Researcher: The target is a Macro domain O-acetyl-ADP-ribose deacetylase from Nocardioides.

Target sequence: MQSRMQTITNTVNCVGIMGKGVALKFKNAHLANFADYEQRCRRNEVHPGVPYVFAADPKRNKPSLELVLNFPTKDHWRNPSRLEWVENGLQVLAAEYRDWGIKSLALPPLGCGNGGLAWSQVWPLIERHLSALPIDIEVWVPEGEESDEADEPQLDLFSG

Starting minibinder: MEFEELFEIIKRLFPKAEKGDKKAQAQLAQIGEKYKNMIIDNIPEIGMTYTPEEFSALMLYMGFVPIVKLKN

Modeller: All structures and binding effects here are computed, not measured.

Researcher: The first trial changes the binder's P to L at position 52, L to S at 60 and K to R at 71. The original residues touch the target at R4, W140 and P134 to D136, respectively. What happens?

Modeller: Predicted affinity falls sharply, and the starting design remains the baseline. No reliable binding arrangement emerges. Serine may cover W140 poorly, but the replacements cannot be judged separately.

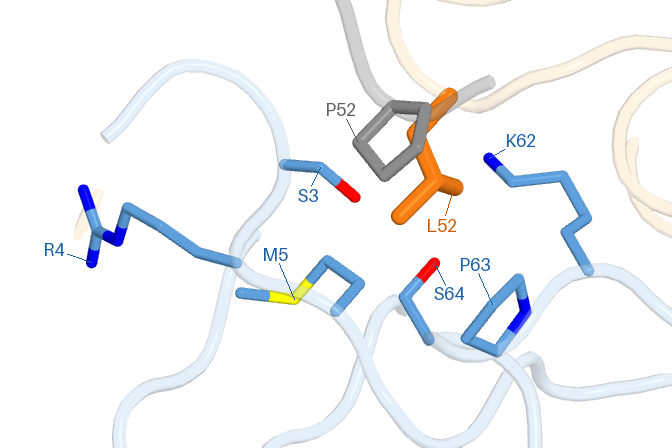
P to L at position 52 near target S3 and R4, with the old side chain gray, the new one orange and target residues blue. Here and below, any dashes link polar atoms that lie close in one sampled model; the description keeps to bonds found in a majority of the models.

Researcher: What about P to Q at position 52, M to F at 59 and P to S at 66? Binder P52 meets target R4, and the other two lie against W140.

Modeller: The predicted effect is strongly negative, with the binder's placement uncertain. Altering two neighbours of that tryptophan may spoil the fit around its ring.

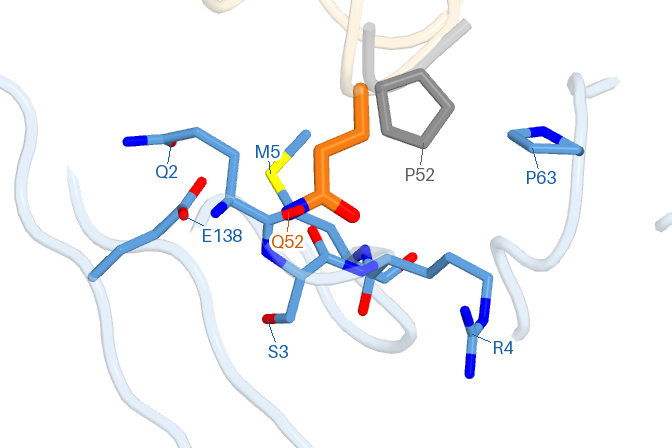
P to Q at position 52, overlaid on the earlier pose near target S3 and R4.

Researcher: And L to R at position 70, a loop residue resting on target D136?

Modeller: That is predicted to be helpful and joins the baseline. Arginine forms a salt bridge with D136, probably suiting the carboxylate better than nonpolar leucine does.

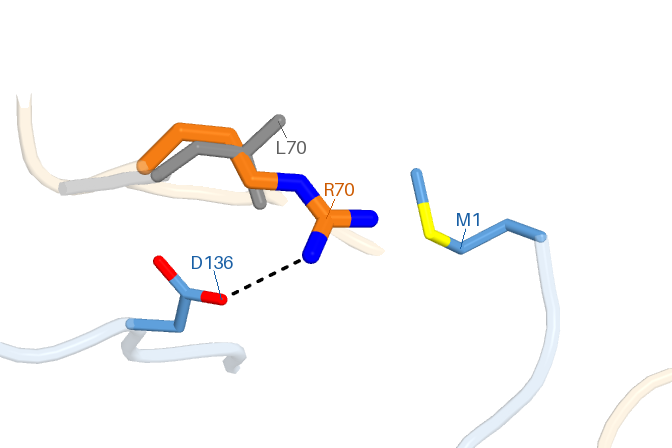
L to R at position 70, with target M1 and D136.

Researcher: Next come Q to Y at position 30, I to N at 67 and K to S at 69. Q30 has no stable contact. On the binder's strand, I67 touches target W119, W123 and V141, and the backbones of I67 and K69 pair with target V139 and I137.

Modeller: Predicted affinity falls steeply, leaving no dependable pose. Polar asparagine may be a poor match for that hydrophobic patch, though the other replacements could contribute.

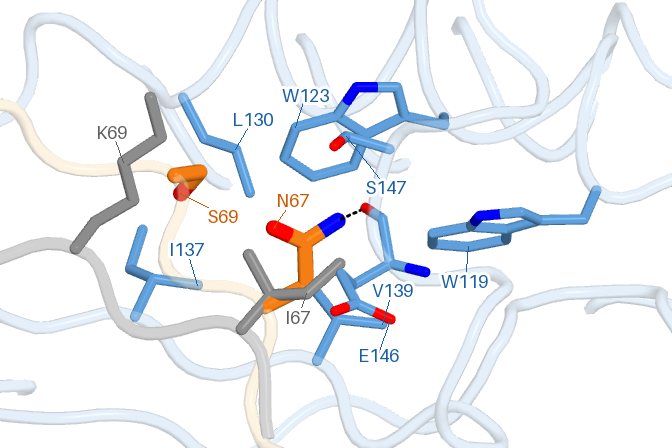
I to N at position 67 and K to S at 69, near target W119, W123 and I137.

Researcher: How about F to R at position 7, L to E at 60 and I to F at 67? Binder F7 lacks a steady partner, L60 touches target W140, and I67 occupies the hydrophobic patch.

Modeller: The combination is predicted to be harmful. R7 stays unengaged, and E60 still meets W140. F67 keeps its backbone bond and V141 contact but trades target W119 and W123 for E146 and L157, suggesting that shape matters alongside hydrophobicity.

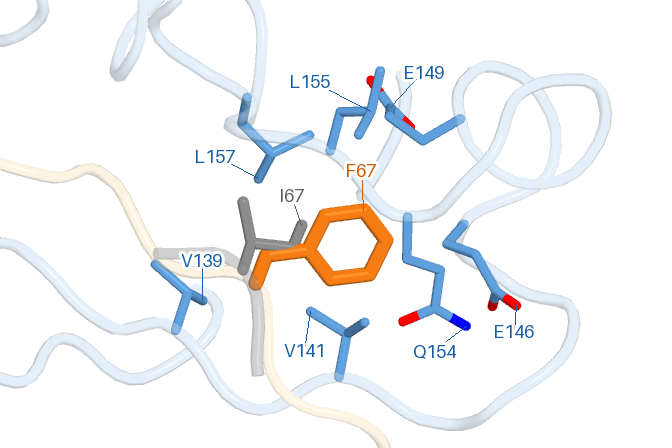
I to F at position 67, with target V141, E146 and L157.

Researcher: Take E to D at position 4, I to Q at 40 and P to K at 66. In the baseline, E4 touches target K25, I40 touches P109, G113 and P142, and P66 touches M1 and W140.

Modeller: The predicted effect is very negative, and the binder cannot be placed with confidence. Putting polar groups at two nonpolar contacts is a possible cause.

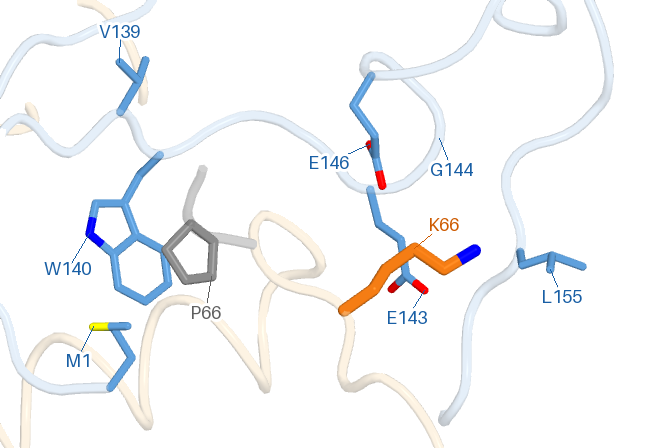
P to K at position 66, overlaid on the earlier pose near target M1 and W140.

Researcher: What follows from P to N at position 52, G to I at 63 and I to K at 67? Binder P52 meets target Q2 and S3, G63 shares a backbone hydrogen bond with E143, and I67 sits against W119, W123 and V141.

Modeller: Predicted affinity falls a long way, with no trustworthy complex. Lysine may bring charge into the hydrophobic patch, and isoleucine may resist a loop shape that glycine allows.

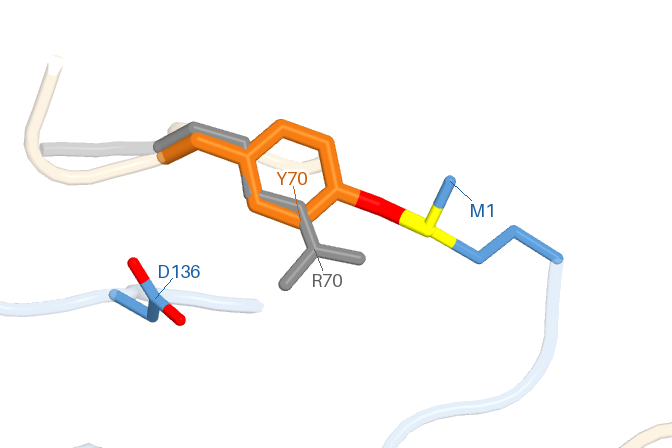
R to Y at position 70, with target M1 and D136, belongs to the separate trial described next.

Researcher: That separate trial precedes the one just discussed and uses the same baseline: E to D at position 33, E to F at 53 and R to Y at 70. Binder E33 has no lasting contact, E53 touches target Q2, and R70 pairs with D136.

Modeller: It is predicted to be harmful. D33 remains free and F53 still meets Q2, but Y70 only grazes D136. Losing the salt bridge plausibly contributes, although its effect is not isolated.

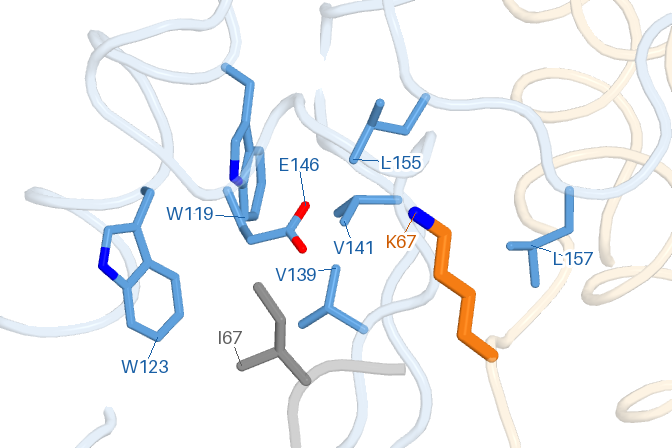
I to K at position 67, overlaid on the earlier pose near target W119, W123 and V141.

Researcher: What does N to Q at position 37 do? This residue in the binder's second helix lies against target G113.

Modeller: Predicted affinity falls. The longer glutamine still touches G113, so the contacts do not explain the loss.

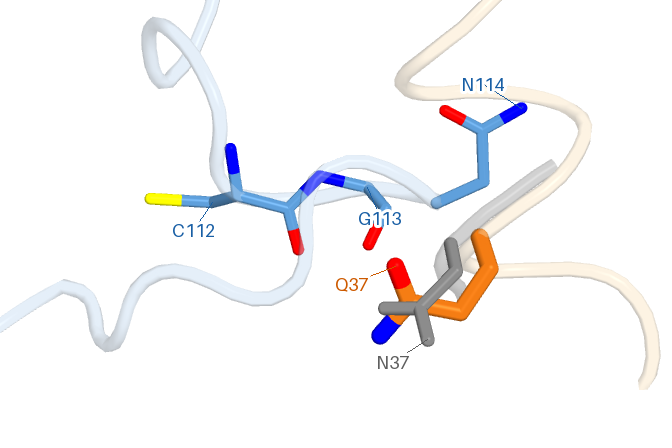
N to Q at position 37, with target C112, G113 and N114.

Researcher: And K to F at position 69, whose backbone pairs with target I137?

Modeller: The predicted effect is negative. Phenylalanine retains that bond and packs against target W123, I126, L130, S131 and I137, while binder P52 loses target S3. The added packing does not pay off; perhaps a flexible, charged side chain suits this site better.

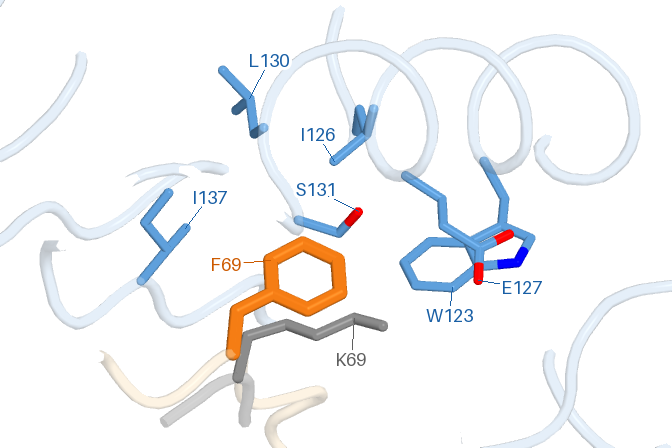
K to F at position 69, near target W123, L130 and I137.

Researcher: Consider K to R at position 11, S to D at 56 and F to W at 64. Binder K11 has no steady contact. S56 touches target W140 and hydrogen bonds to the backbones of M1 and S3, while F64 covers target W140, V141 and P142.

Modeller: Predicted affinity rises, and all three enter the baseline. R11 remains unengaged, and W64 covers the same residues with a larger ring. D56 touches target Q2 and W140, close to the like charge of E138. This trial alone cannot assign credit.

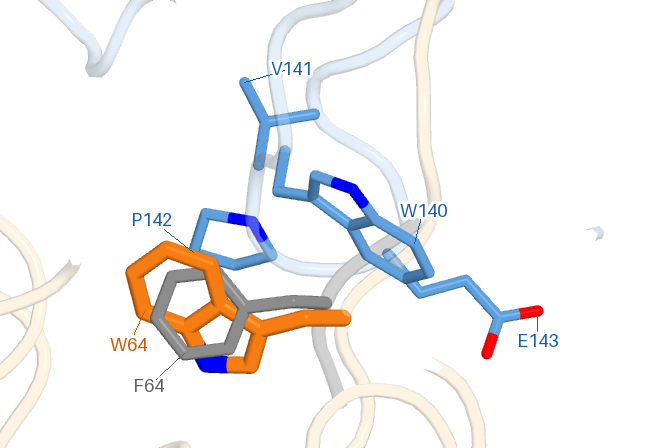
F to W at position 64, with target W140, V141 and P142.

Researcher: What of the reversal, D to S at position 56, removing that aspartate beside target Q2, W140 and E138?

Modeller: It is predicted to be harmful, so D56 stays. Serine keeps only the W140 contact. Aspartate therefore contributes in this background despite the nearby negative charge, for reasons the contacts leave unclear.

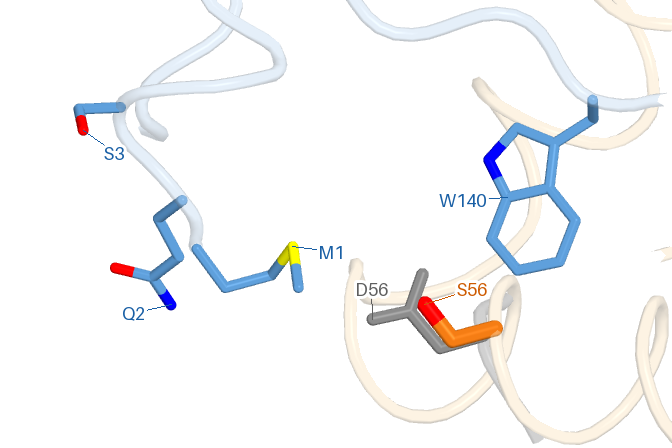
D to S at position 56, near target Q2 and W140.

Researcher: And D to G at position 56, starting from those same contacts?

Modeller: Here predicted affinity falls sharply. Glycine scarcely reaches target M1 and W140, and binder I67 loses target W119. Having no side chain may both reduce packing and loosen the binder's third helix.

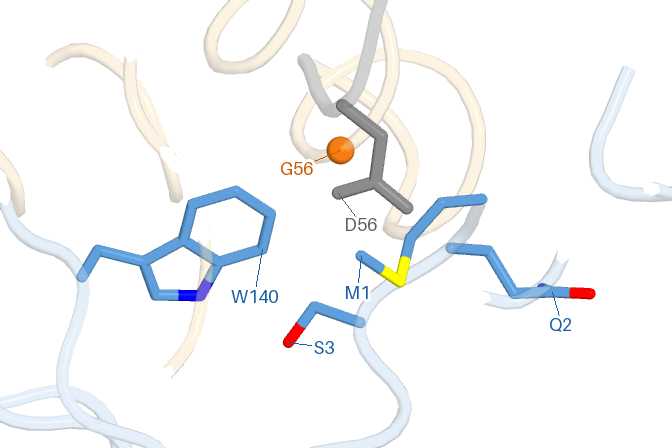
D to G at position 56, near target M1 and W140.

Researcher: How does G to Y at position 47 fare? This glycine in the second helix has no consistent target contact.

Modeller: The predicted effect is positive, and Y47 is carried forward. It rests on target I8 and A106 and hydrogen bonds to E138. Filling unused space with a ring and a polar tip apparently outweighs losses elsewhere, including binder R70's salt bridge.

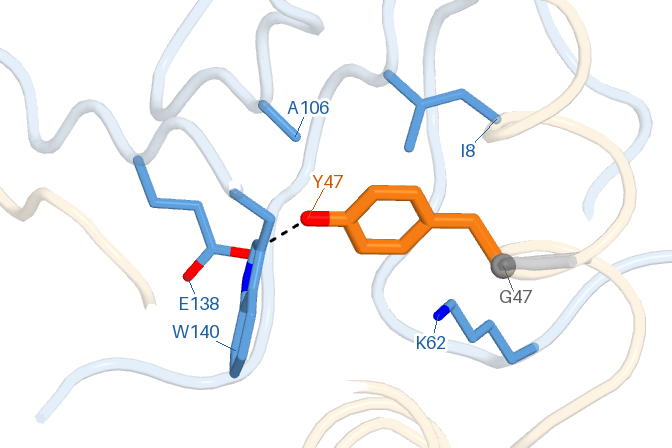
G to Y at position 47, with target I8, A106 and E138.

Researcher: Now I to V at position 67, K to E at 69 and R to I at 70. Binder I67 holds its hydrophobic patch. K69 touches target S131, I137 and F158 and bonds to the backbones of L133, I135 and I137; R70 only brushes I135 and D136.

Modeller: Together they are predicted to be very harmful. The binder shifts, V67 keeps only its backbone bond, and E69 and I70 make marginal contact. Valine may be too short, and glutamate cannot donate hydrogen bonds to backbone carbonyls as lysine's side chain can.

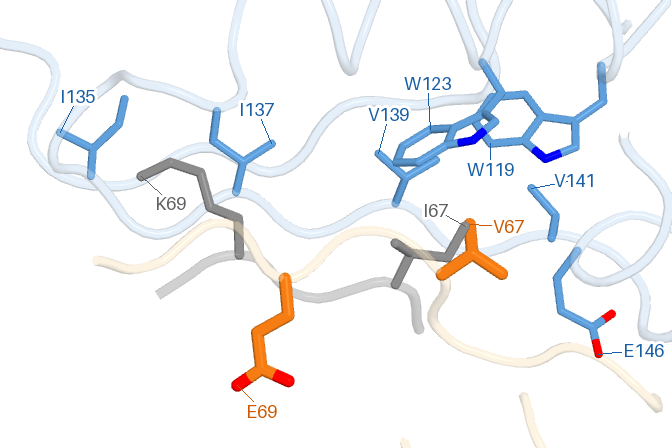
I to V at position 67 and K to E at 69, near target W119, W123 and I137.

Researcher: What about I to H at position 67 alone, where isoleucine meets target W119, W123 and V141?

Modeller: Predicted affinity falls. Histidine keeps the backbone bond and W123 and reaches target E146, but loses W119 and V141. Its flat, polar ring probably fills the patch less well.

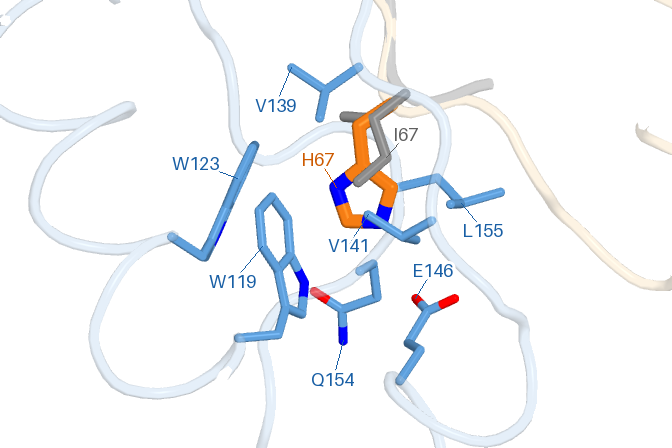
I to H at position 67, with target W119, W123, V141 and E146.

Researcher: Which design comes out best overall?

Modeller: The one carrying R11, Y47, D56, W64 and R70, with predicted binding far better than at the start: MEFEELFEIIRRLFPKAEKGDKKAQAQLAQIGEKYKNMIIDNIPEIYMTYTPEEFDALMLYMGWVPIVKRKN

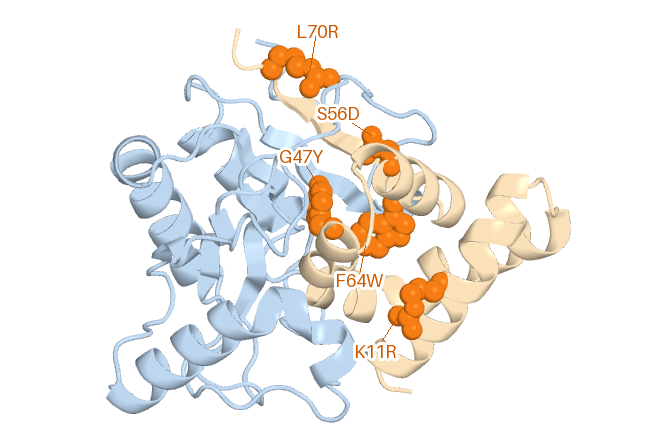
The final complex, with the target pale blue, the binder pale orange and side chains that differ from the start as orange spheres.

Researcher: What does this target want from a binder?

Modeller: The predictions favor a binder strand whose backbone at 65, 67 and 69 pairs with target V141, V139 and I137. They prefer branched, nonpolar isoleucine at 67 and lysine at 69, which can reach target backbone groups. Binder F55, M59, L60, W64 and P66 give target W140 a hydrophobic surround.

On the second helix, N37, I40 and D41 meet the target loop around G113, K36 and E45 form salt bridges with target E145 and K27, and tyrosine at 47 adds packing and a hydrogen bond. Aspartate is favored at 56 and arginine at 70, although the latter's salt bridge does not persist.

The predictions argue against glycine at 56, glutamine at 37, histidine at 67 and phenylalanine at 69. Less directly, the combined trials discourage polar replacements at the hydrophobic contacts.